The target is tRNA 2-thiouridine synthesizing protein D, a bacterial DsrE family protein.

Target sequence: MERAVVIINEAPSSMRAWNGFRLSGALIGADTKAEVFLLNDGAFCALKGQTTPDEISGQNTGAKIKELLGLGARIRLCTQCAQTRGITEGMVVEGVEWVSMVDLAKSIRESNKVVSF

Starting antibody Fv, numbered sequentially along each chain: VH: DVQLQESGPSLVKPSQTLSLTCSVTGDSSKLSYISWIRKFPGNRLEYMGYVNKDDIAKYNPSLKSRISITRDTSKNQYYLDLNSVTTEDTATYYCANLVEGYWGQGTLVTVSA VL: DIVLTQSPATLSVTPGNSVSLSCRASQSVYSNLHWYQQKSHESPRLLIKYARYRASGIPSRFRGRGRGTRFRLSINSVETEDFGMYFCQQNYSSHITFGGGTKLEIK

Predicted starting complex, target first:
Amino acid sequence: MERAVVIINEAPSSMRAWNGFRLSGALIGADTKAEVFLLNDGAFCALKGQTTPDEISGQNTGAKIKELLGLGARIRLCTQCAQTRGITEGMVVEGVEWVSMVDLAKSIRESNKVVSF
Amino acid sequence: DVQLQESGPSLVKPSQTLSLTCSVTGDSSKLSYISWIRKFPGNRLEYMGYVNKDDIAKYNPSLKSRISITRDTSKNQYYLDLNSVTTEDTATYYCANLVEGYWGQGTLVTVSA
Amino acid sequence: DIVLTQSPATLSVTPGNSVSLSCRASQSVYSNLHWYQQKSHESPRLLIKYARYRASGIPSRFRGRGRGTRFRLSINSVETEDFGMYFCQQNYSSHITFGGGTKLEIK
Repeated sequence: MERAVVIINEAPSSMRAWNGFRLSGALIGADTKAEVFLLNDGAFCALKGQTTPDEISGQNTGAKIKELLGLGARIRLCTQCAQTRGITEGMVVEGVEWVSMVDLAKSIRESNKVVSF
Repeated sequence: DVQLQESGPSLVKPSQTLSLTCSVTGDSSKLSYISWIRKFPGNRLEYMGYVNKDDIAKYNPSLKSRISITRDTSKNQYYLDLNSVTTEDTATYYCANLVEGYWGQGTLVTVSA
Repeated sequence: DIVLTQSPATLSVTPGNSVSLSCRASQSVYSNLHWYQQKSHESPRLLIKYARYRASGIPSRFRGRGRGTRFRLSINSVETEDFGMYFCQQNYSSHITFGGGTKLEIK
């Protein structure tokens, strides 16, 4: 099975982050294993308890992460990025992996495609 | 919060298409996709596939040639079509969101001449 | 396909005793293994997510453990309401599969 790394740097409010998650779903639909890495402000995308008002489209990155995890994606959170932002393990969607830059480098080396948002 | 309800025929003849509807009521914002699962006599569960809110669908390879999972955003409904059924398709059919643990009550479909 | 093999197929227990149910995967699913309970005439009920996290409303007597290819569901001090079928499910692959189930019945 082909593997792709999707790097997401932007916060939940960003359409770029949202489309990174949407592309990850489309990759799964195209028989590609998606590994999503959350770096920088992308770490906030993994927070539990996010709610979006109906008036602003309902783009909920926490819910999207749950979907992707449920469908076989790996969602991998940069530990240093999360820690510098005050994010602790209990605040994060269950099933998200806490990883390092070394893990990202290994995934890049072992993947067929890398895209960044 | 969220309720899922399957509806459709309880009896289908061999070679016909089995068509089921999953209706979602309540706070559907928690449901990013809907899956279909069936339980055969003898308690074997089989995942059939899903469709998400971007209309991306993926199917169990063993069913891929005869299954379609779709949705209608205006009605908050999800659909399962299974073509060319045989008696081996007799099962209880569920719609579900496996992430949040929401399941419909299931509907028994018998395929019989 | 990732095959999940559950054992035993049937487990007889007197209420108050503790039991452990096994699920073995044909390849590593890491922690992407979930447990369901299904009582007669009911829909499946999610018990344990990602090998070890109890779903909302699940009593603490249910505990999951494991990683990779070997997983267990423990029920401490079985209650009469616990009898029924138990299934494991993996979502490491988008080709989601279920185990064959373990029937927990009164001894």

All structures and binding outcomes here are computed predictions, and none has been checked by experiment.

Step 1 mutates light-chain tyrosine 50 to glutamine. The tyrosine, in CDR-L2, rests against Glu94 and Gly95 in a target loop. Computed binding goes down. Glutamine keeps the contact with Gly95 but loses Glu94, which suggests that a broad ring covers this loop better than a slender amide. The starting design remains the parent sequence.

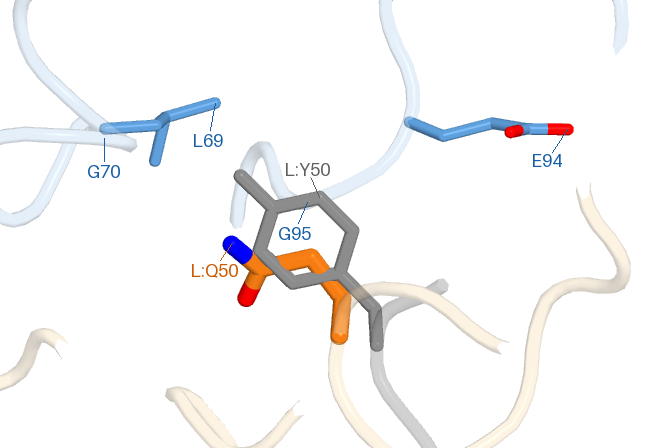
Light-chain tyrosine 50 (gray) to glutamine (orange), with target Leu69, Gly70, Glu94 and Gly95 in blue. Throughout, dashed lines are the polar contacts of just the one model drawn; the text goes by what most predictions agree on, which may be fewer bonds.

Step 2 changes light-chain lysine 49 to alanine and light-chain asparagine 91 to tyrosine. The lysine, a framework residue, forms a salt bridge with target Glu94, while the asparagine, in CDR-L3, hydrogen-bonds to the backbone of target Leu69 and Gly70. The variant is expected to be a weaker binder and is dropped. Alanine makes no lasting contact, and tyrosine lies against Leu69 and Gly70 without those hydrogen bonds. Either loss could be responsible.

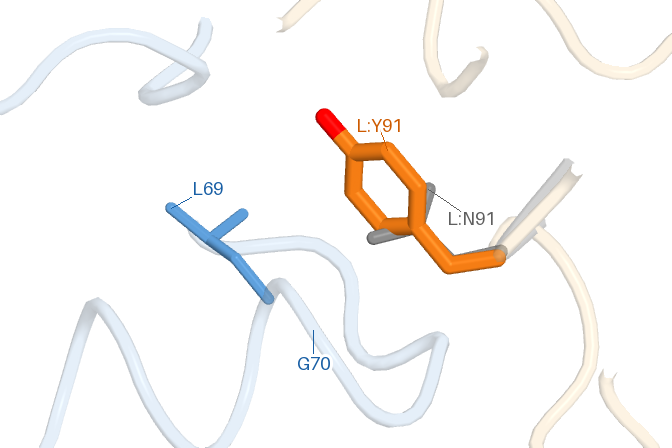
Light-chain asparagine 91 to tyrosine, beside target Leu69 and Gly70.

Step 3 takes heavy-chain tyrosine 33 to arginine. This CDR-H1 ring leans on Glu67 and Leu71 of a target helix. The mutation is predicted to destabilize the complex greatly and is discarded. The variant cannot be placed reliably on the target, so its contacts are unknown. A flexible, charged side chain is plausibly a poor substitute for a ring next to leucine.

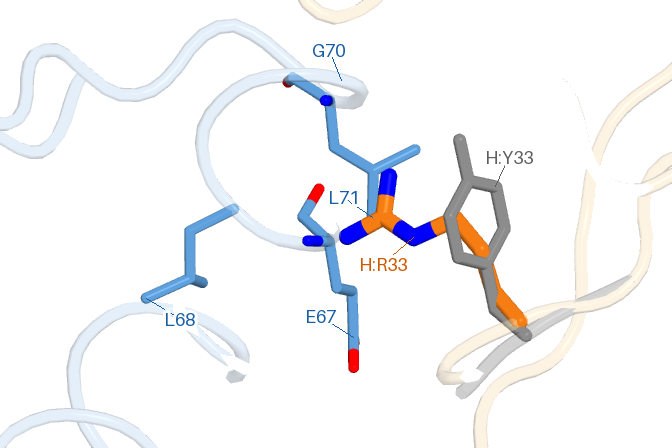
Heavy-chain tyrosine 33 to arginine, overlaid on the parent's pose, with target Glu67, Leu68, Gly70 and Leu71.

Step 4 combines heavy-chain aspartate 54 to glutamate with light-chain asparagine 32 to lysine. The aspartate, in CDR-H2, forms salt bridges with target Arg22 and Lys64, and the asparagine, in CDR-L1, only grazes target Leu69. This design is predicted to bind more tightly and becomes the parent sequence. Glutamate keeps the bridge to Lys64 and touches Arg22 without bridging it, while lysine hydrogen-bonds to the backbone of target Ala73. The longer reach of lysine may help, but neither mutation is tested alone.

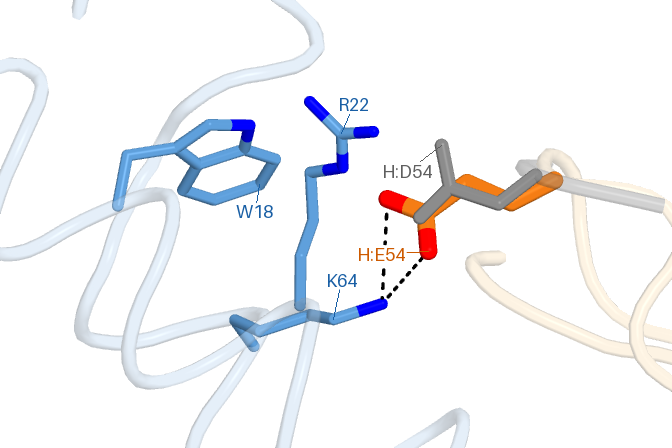
Heavy-chain aspartate 54 to glutamate, with target Trp18, Arg22 and Lys64.

Step 5 makes two heavy-chain mutations, alanine 57 to threonine in CDR-H2 and valine 99 to alanine in CDR-H3. Ala57 brushes target Gly29, and Val99 sits against target Lys66. Computed binding is about the same, so the parent sequence stays. Threonine is just as peripheral as the residue it replaces, and the shortened side chain at 99 hardly reaches Lys66, a contact that seems to matter little.

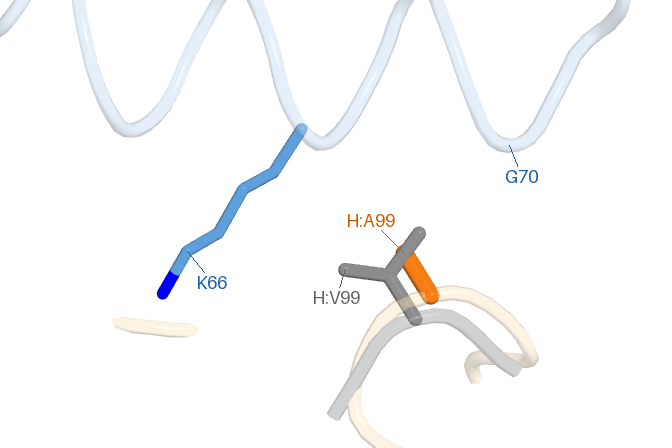
Heavy-chain valine 99 to alanine, near target Lys66 and Gly70.

Step 6 isolates heavy-chain alanine 57 to threonine, at the fringe of the interface by target Gly29. No real change in binding is predicted, and the mutation is not kept. The contact stays faint. As in step 5, heavy-chain Lys58 loses its hydrogen bond to the backbone of target Ile28, so that bond appears dispensable.

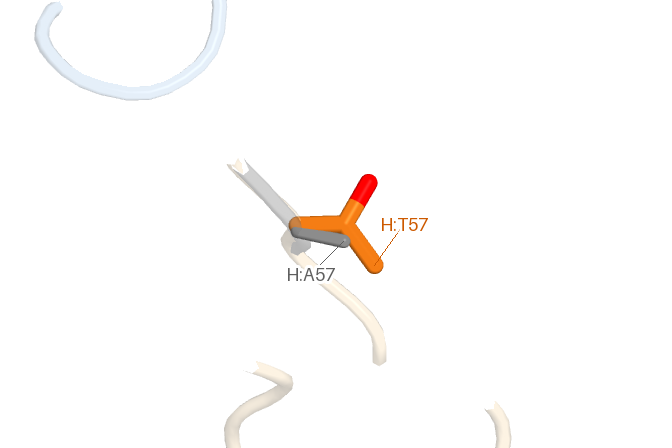
Heavy-chain alanine 57 to threonine, with no target residue close enough to draw.

Step 7 pairs light-chain asparagine 91 to tyrosine with light-chain tyrosine 92 to tryptophan. Asn91 bonds to the backbone of target Leu69 and Gly70, while Tyr92 touches target Lys33 and hydrogen-bonds to it through its own backbone. The variant is predicted to bind more weakly and is set aside. Tryptophan keeps the Lys33 contacts and adds target Arg74. Tyr91 gains a backbone bond with target Gly72 but gives up the asparagine's hydrogen bonds. Together with step 2, this casts suspicion on a bulky ring at 91, without isolating it.

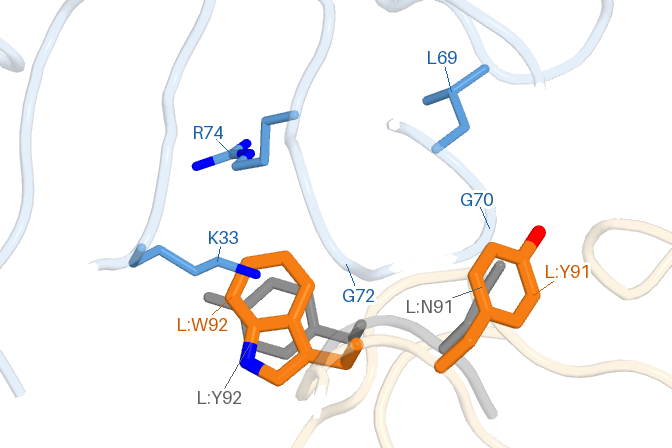
Light-chain asparagine 91 to tyrosine and tyrosine 92 to tryptophan, with target Lys33, Leu69, Gly70, Gly72 and Arg74.

Step 8 mutates light-chain tyrosine 92 to phenylalanine, removing the hydroxyl from the ring that meets target Lys33. Computed binding holds steady, and tyrosine stays. Phenylalanine no longer rests on Lys33 but preserves the backbone hydrogen bond, so the hydroxyl probably contributes little.

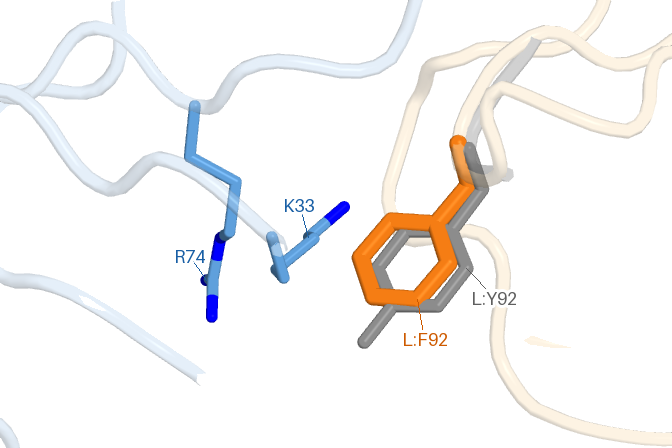
Light-chain tyrosine 92 to phenylalanine, with target Lys33 and Arg74.

Step 9 changes heavy-chain tyrosine 50 to arginine and heavy-chain glutamate 100 to glutamine. The CDR-H2 tyrosine covers target Leu71, and the CDR-H3 glutamate forms a salt bridge with target Lys66. Together the mutations are predicted to destabilize the complex, and neither is kept. Both new residues only skim those partners, and heavy-chain Asn52 and Glu54 lose their bonds to target Glu67 and Lys64, respectively. Lost hydrophobic cover, lost charge pairing or both may outweigh the contacts that the light chain picks up.

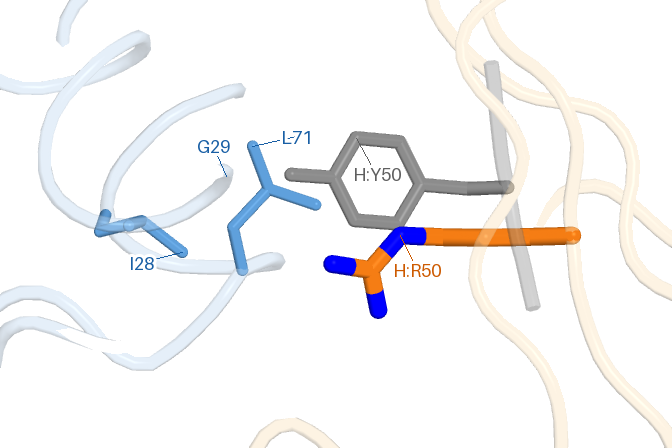
Heavy-chain tyrosine 50 to arginine, with target Ile28, Gly29 and Leu71.

Step 10 joins heavy-chain tyrosine 33 to serine with light-chain tyrosine 30 to leucine. The first ring lies on target Glu67 and Leu71, and the second, in CDR-L1, just reaches target Arg74. A weaker binder is expected, so the parent sequence stands. Leucine finds target Glu97, but serine has no stable contact, and light-chain Tyr92 lets go of target Lys33. Read alongside step 3, the missing heavy-chain ring is the likelier cause, although leucine may share the blame.

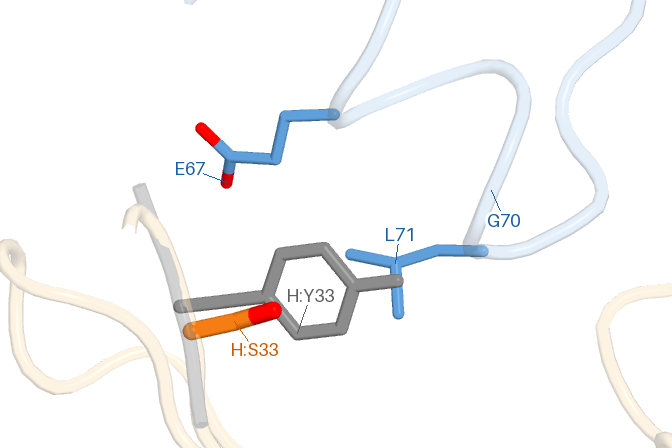
Heavy-chain tyrosine 33 to serine, with target Glu67, Gly70 and Leu71.

Step 11 tests heavy-chain valine 99 to alanine alone, trimming the side chain that meets target Lys66. The complex is predicted to be about as stable as before, and valine is retained. Here alanine still contacts Lys66, and the extra methyl groups of valine seem unnecessary.

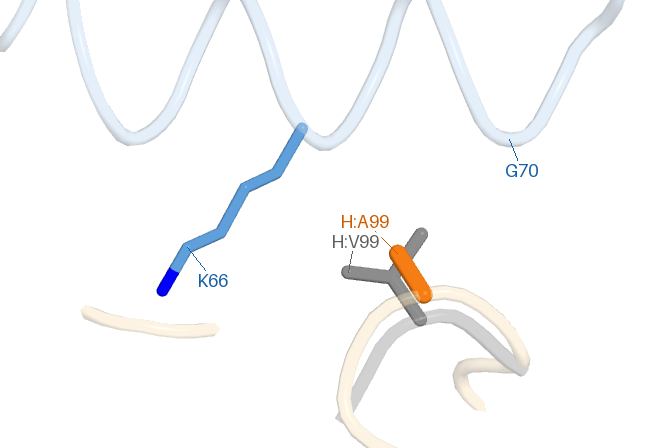
Heavy-chain valine 99 to alanine, with target Lys66 and Gly70.

Step 12 takes light-chain serine 93 to threonine, at a CDR-L3 position in glancing contact with target Gly72. Computed binding is essentially unchanged, and the parent sequence carries on. Threonine lightly brushes target Leu71 as well as Gly72, presumably too loosely to matter.

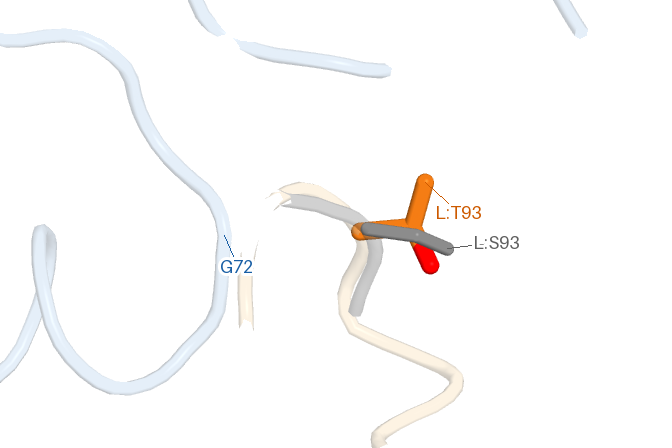
Light-chain serine 93 to threonine, near target Gly72.

Step 13 mutates light-chain tyrosine 53 to asparagine. This CDR-L2 ring lies against target Glu94. Computed binding goes up, and Asn53 enters the parent sequence. Asparagine keeps the contact and adds a hydrogen bond to Glu94, while heavy-chain Lys58 settles against target Gly29. An amide is a good donor for an acidic partner, which may explain the gain.

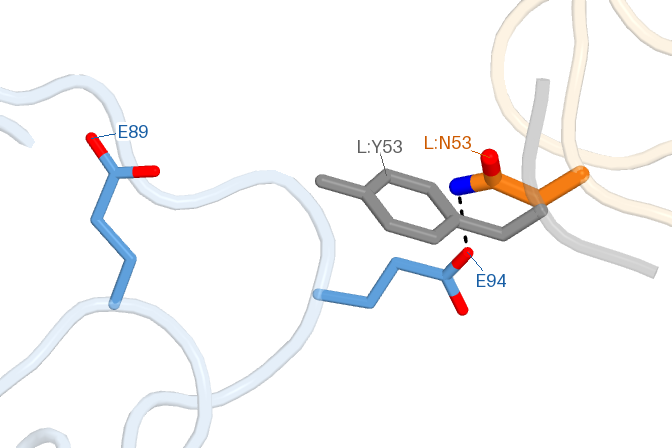
Light-chain tyrosine 53 to asparagine, with target Glu89 and Glu94.

Step 14 combines heavy-chain valine 99 to isoleucine with light-chain serine 93 to threonine. The valine contacts target Lys66, and the serine grazes target Gly72. The variant is expected to bind about as well as its parent and is not adopted. Isoleucine rests on target Gly70 instead, and threonine remains marginal. Both positions appear tolerant of modest changes in size.

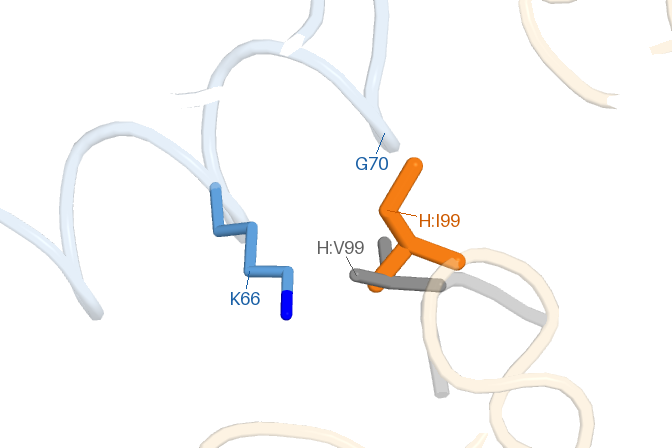
Heavy-chain valine 99 to isoleucine, with target Lys66 and Gly70.

Step 15 returns light-chain asparagine 53 to tyrosine and changes light-chain asparagine 91 to serine. Asn53 hydrogen-bonds to target Glu94, and Asn91 to the backbone of target Leu69 and Gly70. The pair is predicted to stabilize the complex, and both mutations are kept. Tyrosine touches Glu94 and serine touches Gly70, without those hydrogen bonds. Meanwhile, light-chain Lys32 trades its bond to target Ala73 for one to the backbone of target Gly95 and a salt bridge with target Glu97, and light-chain Arg52 pairs with target Glu89. Only Ser91 separates this design from that of step 4, so it accounts for the advance over that design. A smaller residue may let the light chain settle toward the target's acidic side chains.

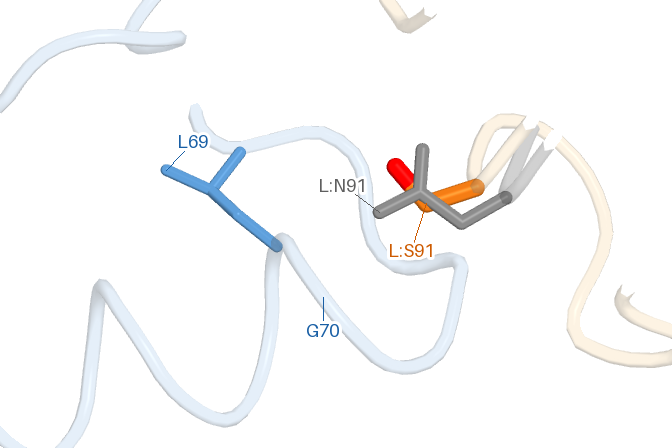
Light-chain asparagine 91 to serine, beside target Leu69 and Gly70.

The design from step 15 is the best overall and is predicted to bind far more tightly than the start. It carries heavy-chain aspartate 54 to glutamate, light-chain asparagine 32 to lysine and light-chain asparagine 91 to serine.

Final sequence: VH: DVQLQESGPSLVKPSQTLSLTCSVTGDSSKLSYISWIRKFPGNRLEYMGYVNKEDIAKYNPSLKSRISITRDTSKNQYYLDLNSVTTEDTATYYCANLVEGYWGQGTLVTVSA VL: DIVLTQSPATLSVTPGNSVSLSCRASQSVYSKLHWYQQKSHESPRLLIKYARYRASGIPSRFRGRGRGTRFRLSINSVETEDFGMYFCQQSYSSHITFGGGTKLEIK

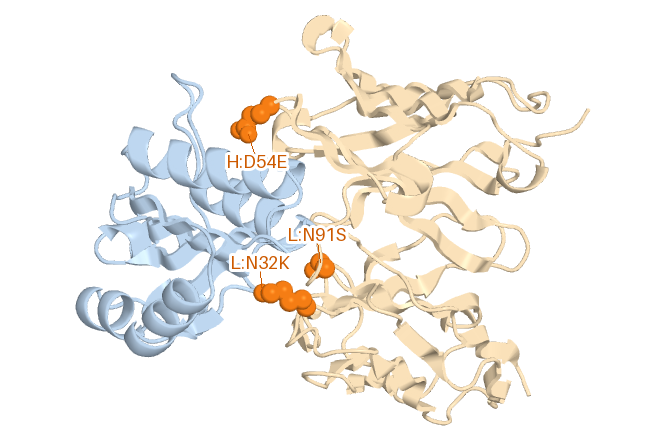
The whole final complex, with the target in pale blue, the binder in pale orange and side chains that differ from the start as orange spheres.

Against this target, the predictions favor aromatic cover of the helix bearing Glu67 and Leu71, supplied by heavy-chain Tyr33 and Tyr50, with heavy-chain Ser32 and Asn52 hydrogen-bonding to Glu67. They also favor a ring at light-chain 50, over target Glu94 and Gly95, and a small residue at light-chain 91, against target Gly70.

Around this core, the modelled interface matches charges. Heavy-chain Glu54 and Glu100 meet target Lys64 and Lys66, and heavy-chain Lys58 and Lys64 meet target Asp31. Light-chain Lys32, Lys49 and Arg52 pair with target Glu97, Glu94 and Glu89, respectively. Asparagine is favored at light-chain 53 when light-chain 91 is also asparagine, but is untested alongside serine.

Conservative mutations at heavy-chain 57 and 99 or light-chain 93, and phenylalanine at light-chain 92, make little predicted difference. The clearest things to avoid are replacing the rings at heavy-chain 33 and light-chain 50. Paired mutations also argue, less firmly, against bulk at light-chain 91, arginine at heavy-chain 50, and removing the charge at light-chain 49 or heavy-chain 100.